# Minibinder design against a DUF6894 family protein

The target is a DUF6894 family protein from Lichenihabitans sp. Uapishka_5.

Target sequence: MPFLFIHLRDSEYCARDEGAEFDTPEAALAFGVKGAVALASEEIGKGHQGTAIVVNIEQEDGTRLLTSAVAVSVSPLMAVESYDIILQ

Starting binder: QRRLSERAERLARLAIRALRDLADELERLLADEPDVAVTAAVVIEDPDGRRVTAVFRFRIRDAREFLRR

Backbone model:
């Protein structure tokens, strides 16, 4: 069971955890992305118009296994259509 | 190719779940905000350069103000 590190950062802050055991890098990413969603929501809740959080999953030696970015933008209402983009 | 498709599908599901969670949080946090729209994106990349991108846009009050009139 690999011991993996979750690194979260935005334009102002950088946070890295102490590491934990995860079944897979994807499981670690799921955990880290939940944190990024919380951080992004908090920034928007404070009144920021946008934020982007980068999540990196790393091994002890610093090897990057997966990366994610969670980005949010809030703008004045205009004609907006909701849609998802699915990976092929 | 099957392995690649399966991993890509798992990463896509992760991205979509993250967007749904984010949308739920933002709808709650912005419930009292007039006339805002939200665009959110989740991108996932592995070291081999495979990338998953999911984008979601929604209006906090898209039908409410219009339908009441």
């Amino acid at each position: 069971m690999p011991f993996l590190f979750i690194h979260l950062r935005d334009s102002e802050y950088c946070a890295r955890d102490e590491g934990a055991e995860f079944d897979t890098p994807e499981a670690a990413l799921a955990f880290g992305v939940k944190g990024a969603v919380a951080l992004a929501s908090e920034e928007i809740g404070k009144g920021h118009q946008g934020t982007a959080i980068v999540v990196n999953i790393e091994q002890e030696d610093g090897t990057r296994l997966l990366t994610s970015a969670v980005a949010v933008s809030v703008s004045p209402l205009m004609a907006v259509e909701s849609y998802d983009i699915i990976l092929q | 190719q099957r392995r690649l498709s399966e991993r890509a599908e798992r990463l896509a599901r992760l991205a979509i779940r993250a967007l749904r969670d984010l949308a739920d949080e933002l709808e709650r946090l912005l419930a009292d905000e007039p006339d805002v729209a939200v665009t959110a994106a989740v991108v996932i990349e592995d070291p081999d350069g495979r990338r998953v991108t999911a984008v979601f846009r929604f209006r906090i009050r898209d039908a409410r103000e219009f339908l009441r009139r």

Every structure and outcome here is a computed prediction, untested by experiment.

## The binder's second strand and first helix

Problem: Would Phe58Arg make the binder better?

Solution: Probably not; predicted binding looks about the same. Position 58, on the binder's second strand, makes no steady contact with the target as either phenylalanine or arginine, which likely explains why such different side chains do equally well. The starting design remains the baseline.

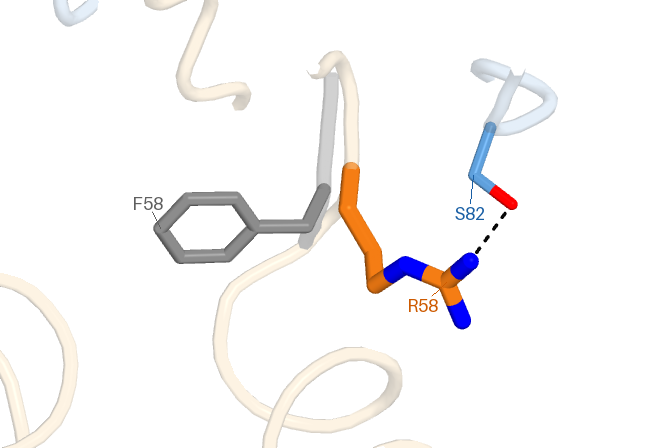
Phe58Arg is shown with target Ser82, with the old side chain in gray, the new one in orange and target residues in blue. In every panel, a dashed line is a polar contact in that particular model; the text goes by what most predictions agree on, which may be fewer bonds.

Problem: How would you characterise the impact of Leu22Tyr on the bound state?

Solution: Its modelled stability is essentially unaltered. Leu22, in the binder's first helix, rests against target Val37 and Val72, whereas the larger tyrosine lies against target Ala38 and Ser41. The helix also gains contact with target Ile85 while loosening its hold on target Leu29 and Ile44. Gains and losses may cancel, and the baseline stays.

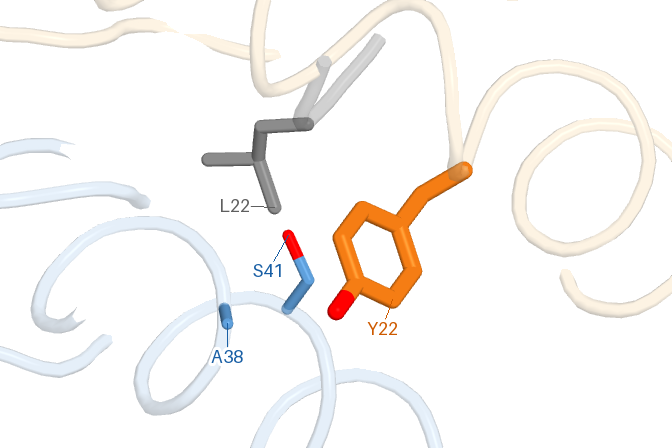
Leu22Tyr is shown with target Ala38 and Ser41, the old binder superimposed on the new pose.

Problem: What does Phe58Ser do to affinity for the target?

Solution: It leaves predicted affinity about where it was. The small, polar serine finds no lasting partner on the target either, so binder position 58 seems to contribute little to the interface. Phenylalanine stays.

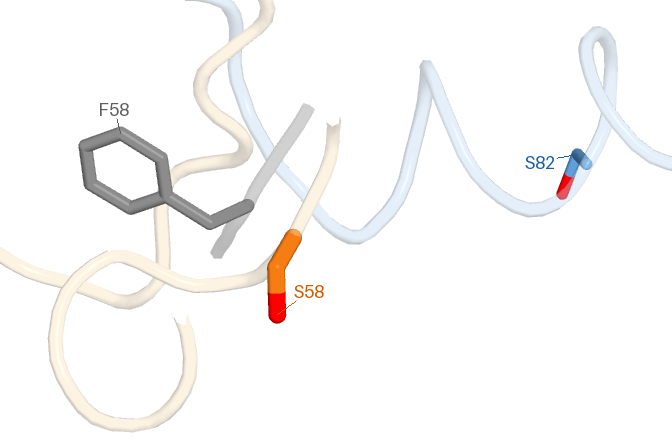
Phe58Ser is shown with target Ser82.

Problem: Would you keep the Leu11Ile mutant or drop it?

Solution: Drop it; predicted binding suffers. Leu11, in the binder's first helix, only grazes target Glu26 and Leu29, and isoleucine grazes just Glu26. Such faint contacts hardly explain the loss. Isoleucine branches close to the backbone and may suit this stretch of helix less well.

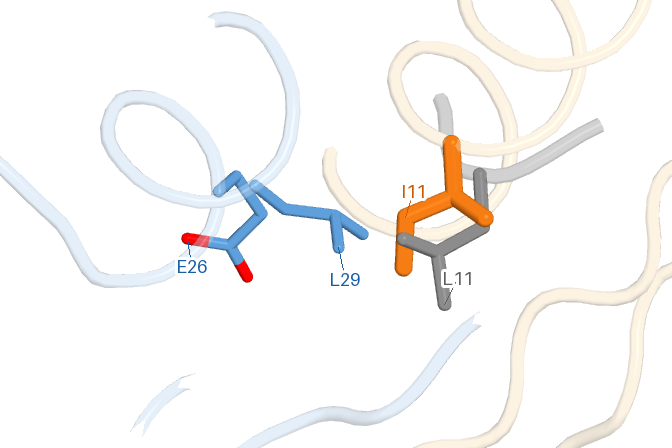
Leu11Ile is shown with target Glu26 and Leu29.

Problem: If Leu29Asn+Glu45Leu were adopted, would it be worth keeping for binding purposes?

Solution: No, predicted binding declines. In the binder's first helix, Leu29 leans on target Ser41, and asparagine instead hydrogen-bonds to that serine's side chain and backbone. On the binder's first strand, position 45 keeps its backbone hydrogen bond with target Thr67. New polar bonds may not repay the cost of shedding water and losing a hydrophobic side chain, but either mutation could be responsible.

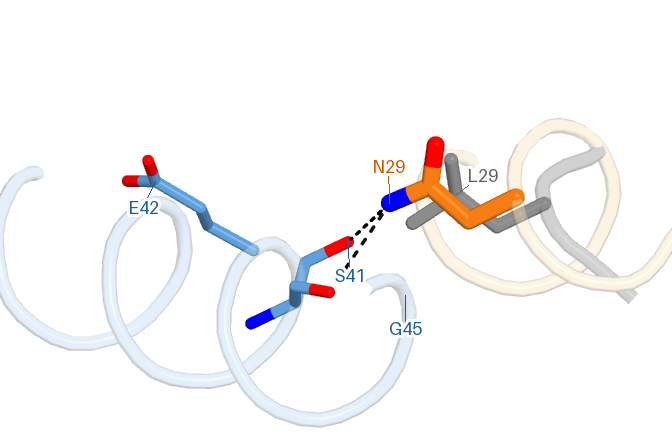
Leu29Asn is shown with target Ser41, Glu42 and Gly45.

Problem: If Leu14Ala were made, would you call the result a stronger or weaker binder?

Solution: Much weaker, by prediction. From the binder's first helix, Leu14 covers a hydrophobic patch formed by target Leu29, Ala30 and Val33. With alanine, the binder can no longer be placed reliably on the target. A lone methyl group is presumably too small to fill the space, and the starting design is still the baseline.

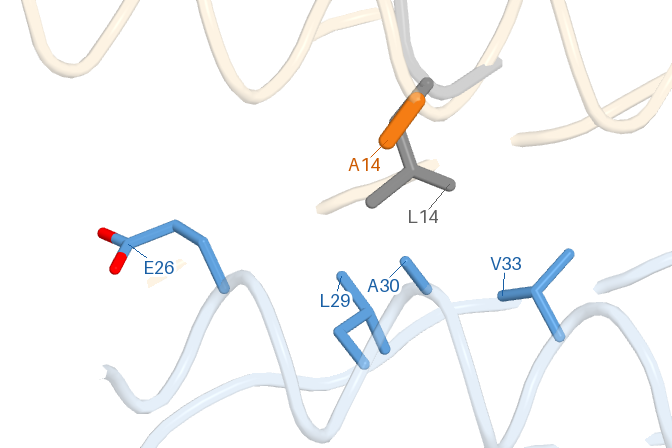
Leu14Ala is shown with target Glu26, Leu29, Ala30 and Val33.

## The paired strand and the helix alongside it

Problem: Would Ala37Leu make the binder better?

Solution: Probably, yes; predicted binding improves. Position 37 begins the binder's first strand, which pairs with a target strand, and its backbone hydrogen bond with target Ser75 is preserved. Alanine touches target Leu77, while the longer leucine reaches target Val80, plausibly burying more hydrophobic surface. Binder Leu29 also meets target Gly45. This mutant becomes the baseline.

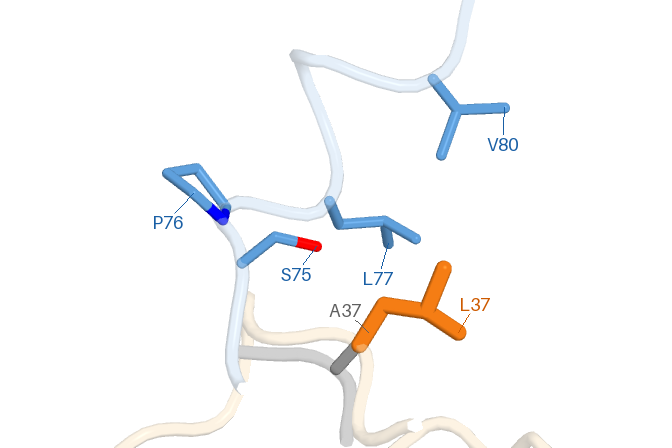
Ala37Leu is shown with target Ser75, Pro76, Leu77 and Val80.

Problem: How would you characterise the impact of Arg7Leu on the bound state?

Solution: The modelled bound state is destabilised. Arg7, early in the binder's first helix, lies against target Glu26 and forms a salt bridge with it. Leucine still touches the glutamate but offers nothing to its negative charge. The missing salt bridge is the likely cause, and arginine stays.

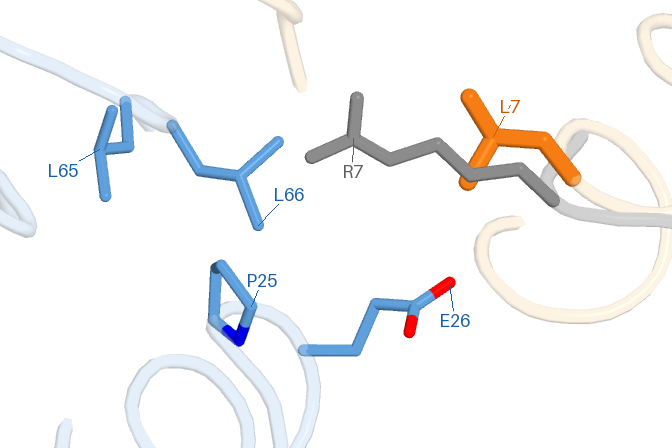
Arg7Leu is shown with target Pro25, Glu26, Leu65 and Leu66.

Problem: What does Leu14Ile do to affinity for the target?

Solution: It leaves predicted affinity roughly alone. Isoleucine keeps the contacts with target Ala30 and Val33 and trades target Leu29 for Glu26. Set beside the alanine mutant, this suggests that binder position 14 needs hydrophobic bulk but allows some freedom of shape. The baseline keeps leucine.

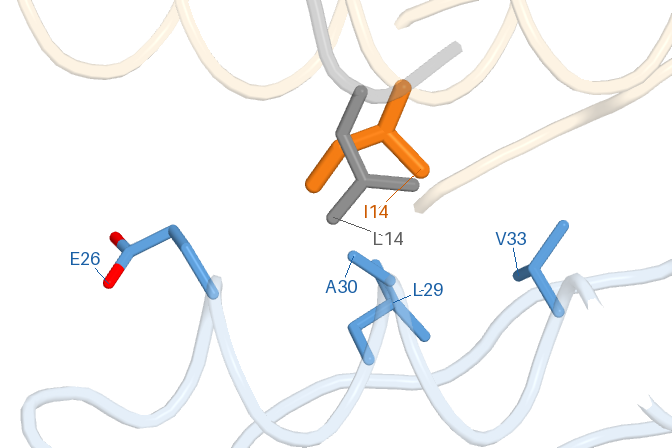
Leu14Ile is shown with target Glu26, Leu29, Ala30 and Val33.

Problem: Would you keep the Leu37Glu+Glu45Gln mutant or drop it?

Solution: Drop it; binding is expected to suffer. Both positions on the binder's first strand retain their backbone hydrogen bonds, 37 with target Ser75 and 45 with target Thr67. Glu37, however, leaves target Val80 for Leu77 and Tyr83. A charge may sit poorly among those largely hydrophobic neighbours, though the effect cannot be separated from the loss of charge at binder position 45.

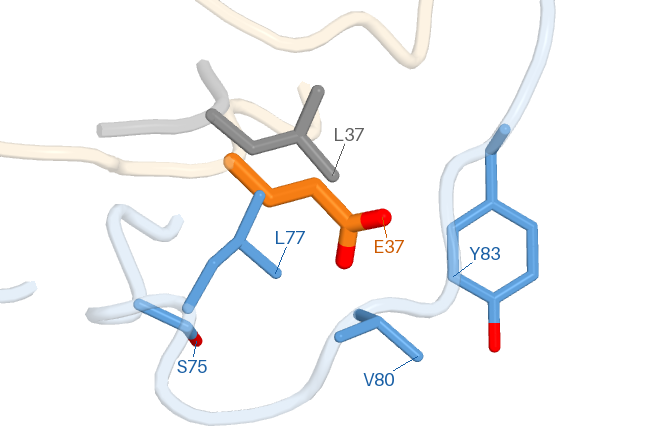
Leu37Glu is shown with target Ser75, Leu77, Val80 and Tyr83.

Problem: If Leu30Val were adopted, would it be worth keeping for binding purposes?

Solution: No, predicted binding declines sharply. Near the end of the binder's first helix, Leu30 nestles against target Ile44 and Val74. The shorter valine merely brushes Ile44. Both residues are hydrophobic, so reach is probably what matters, perhaps together with valine's lower preference for helices.

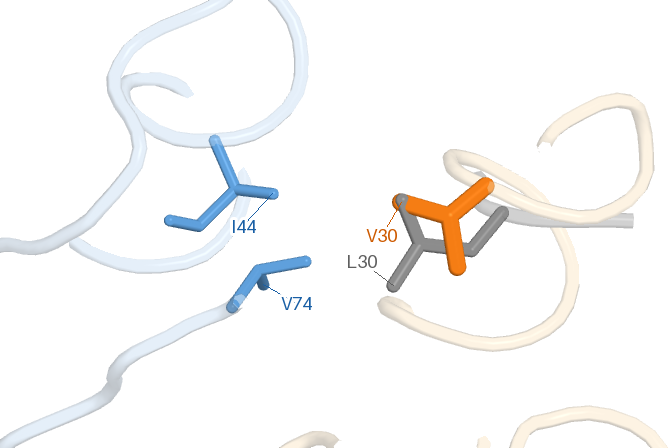
Leu30Val is shown with target Ile44 and Val74.

Problem: If Leu26Gln were made, would you call the result a stronger or weaker binder?

Solution: Far weaker, as modelled. One helical turn before Leu30, binder Leu26 sits against target Ile44 and Val72. The glutamine mutant has no dependable bound arrangement. Its amide would likely be buried among hydrophobic side chains that cannot satisfy its hydrogen bonds, so Leu26 stays.

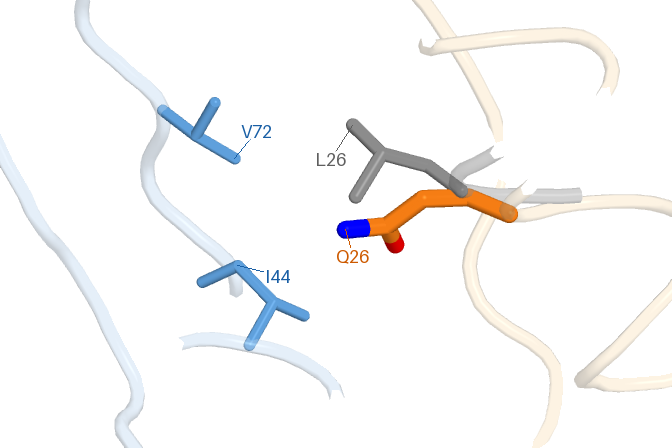
Leu26Gln is shown with target Ile44 and Val72, the mutant superimposed on the earlier design's pose.

## The second strand and the middle of the first helix

Problem: Would Arg59Ser make the binder better?

Solution: Probably not; predicted binding looks unchanged. Arg59, on the binder's second strand, rests on target Leu77, and serine gives up that contact. Elsewhere, the binder's first strand gains contact with target Val70 and Val72 as its helix loses some packing. The arginine appears dispensable, but with no gain the baseline stands.

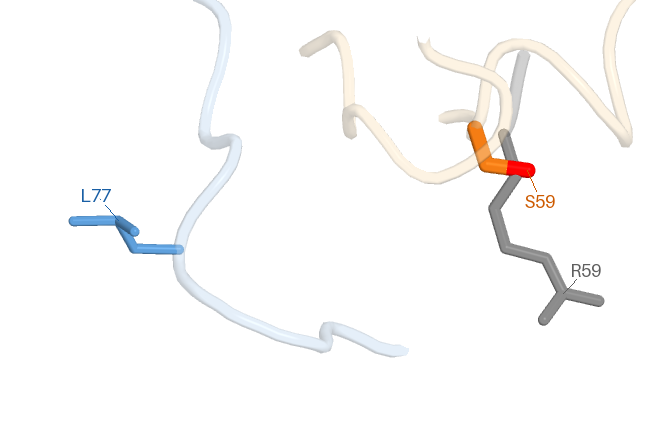
Arg59Ser is shown with target Leu77.

Problem: How would you characterise the impact of Leu22Ile on the bound state?

Solution: The computed bound state is about as stable as before. Isoleucine fits against target Val37 and Val72 just as leucine does, although binder Leu26 and Leu30 lose some hydrophobic contacts. Similar size and chemistry probably account for the tolerance. Leucine is retained.

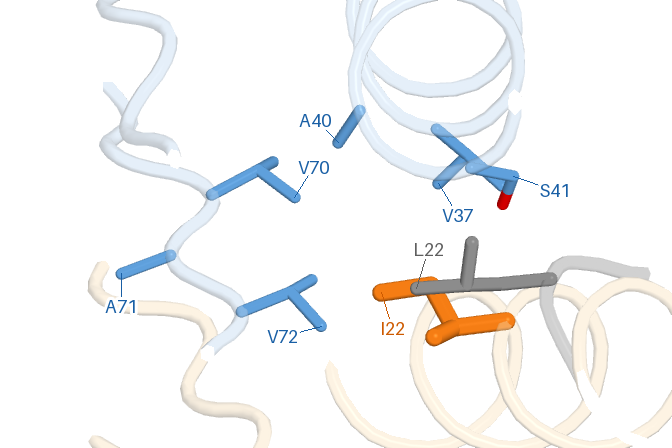
Leu22Ile is shown with target Val37, Ala40, Ser41, Val70, Ala71 and Val72.

Problem: What does Leu22Tyr do to affinity now that the baseline carries Leu37?

Solution: It greatly reduces predicted affinity. With leucine gone from its seat on target Val37 and Val72, no trustworthy pose emerges. The same mutation was neutral in the starting design, where the contacts rearranged around it. Perhaps binder Leu37 makes that adjustment harder, but the contacts do not establish why. Tolerance in one background need not transfer to another, and Leu22 stays.

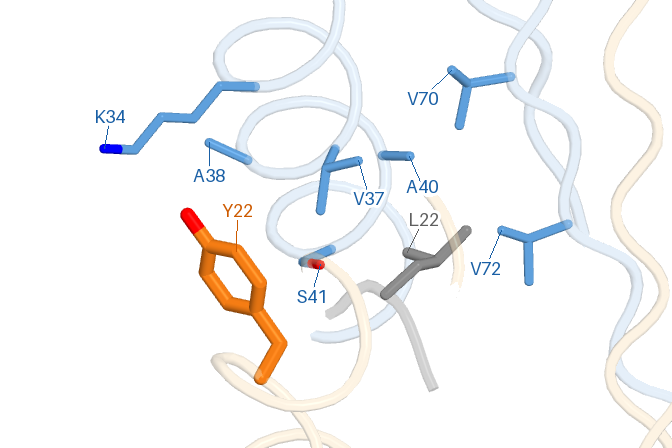
Leu22Tyr is shown with target Lys34, Val37, Ala38, Ser41 and Val72 among others, the mutant superimposed on the earlier design's pose.

## The helix flank and the loops around the paired strand

Problem: Would you keep the Glu25Arg+Val36Gln mutant or drop it?

Solution: Keep it; predicted binding improves. In the binder's first helix, Glu25 scarcely reaches target Ser41, whereas arginine lies along both Ala38 and Ser41. In the loop before the first strand, binder Gln36 touches target Val74 as valine did. Binder Asp21 also meets target Val37, and binder Leu22 and Leu26 meet Ser41. Broader helix contact may explain the gain, but neither mutation is tested alone. Both enter the baseline.

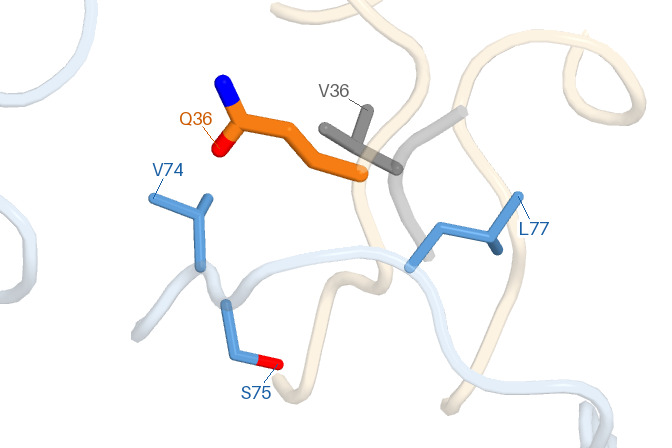
Val36Gln is shown with target Val74, Ser75 and Leu77.

Problem: If Pro47Glu were adopted, would it be worth keeping for binding purposes?

Solution: Yes, predicted binding improves with it. Pro47, in the loop after the binder's first strand, touches target Leu65. Glutamate keeps that contact and adds a backbone hydrogen bond with the same residue. Proline has no amide hydrogen and restricts the backbone, so its removal probably lets the strand pairing extend. Binder Gln36 also leaves target Val74 and hydrogen-bonds to the backbone of target Ser75. The mutation is carried forward.

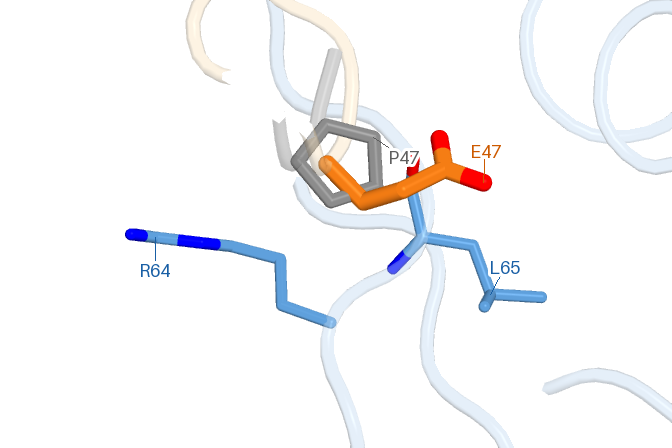
Pro47Glu is shown with target Arg64 and Leu65.

## What the target wants from a binder

The best design overall carries Glu25Arg+Val36Gln+Ala37Leu+Pro47Glu. It is predicted to bind far better than the starting design, with a confidently modelled interface.

Final binder: QRRLSERAERLARLAIRALRDLADRLERLLADEPDQLVTAAVVIEDEDGRRVTAVFRFRIRDAREFLRR

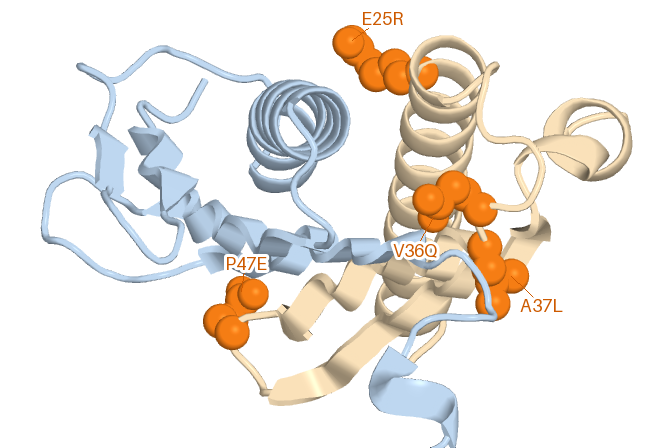
The whole final complex is shown with the target in pale blue, the binder in pale orange and the side chains that differ from the start as orange spheres.

The predictions favor a binder that pairs a strand with the target and lays a helix beside it. Binder residues 37, 39, 41, 43, 45 and 47 form backbone hydrogen bonds with target Ser75, Ser73, Ala71, Ala69, Thr67 and Leu65. Leucine does better than alanine at 37, and glutamate better than proline at 47, probably by freeing the backbone.

Along the binder's helix, the predictions favor full-sized aliphatic side chains: leucine or isoleucine at 14 for the patch around target Val33 and at 22 for target Val37 and Val72, and leucine at 26 and 30 for target Ile44. Binder Arg7 and Arg10 supply positive charge for target Glu26, though only Arg7 is tested. Binder Arg25 and Gln36 are favored as a pair, while positions 58 and 59 tolerate the substitutions tried.

The predictions argue most strongly against shrinking binder Leu14 or Leu30, making Leu26 polar, or putting tyrosine at 22 alongside Leu37. They also disfavor leucine at 7, isoleucine at 11, and the pairs that replace Glu45 while making binder position 29 or 37 polar.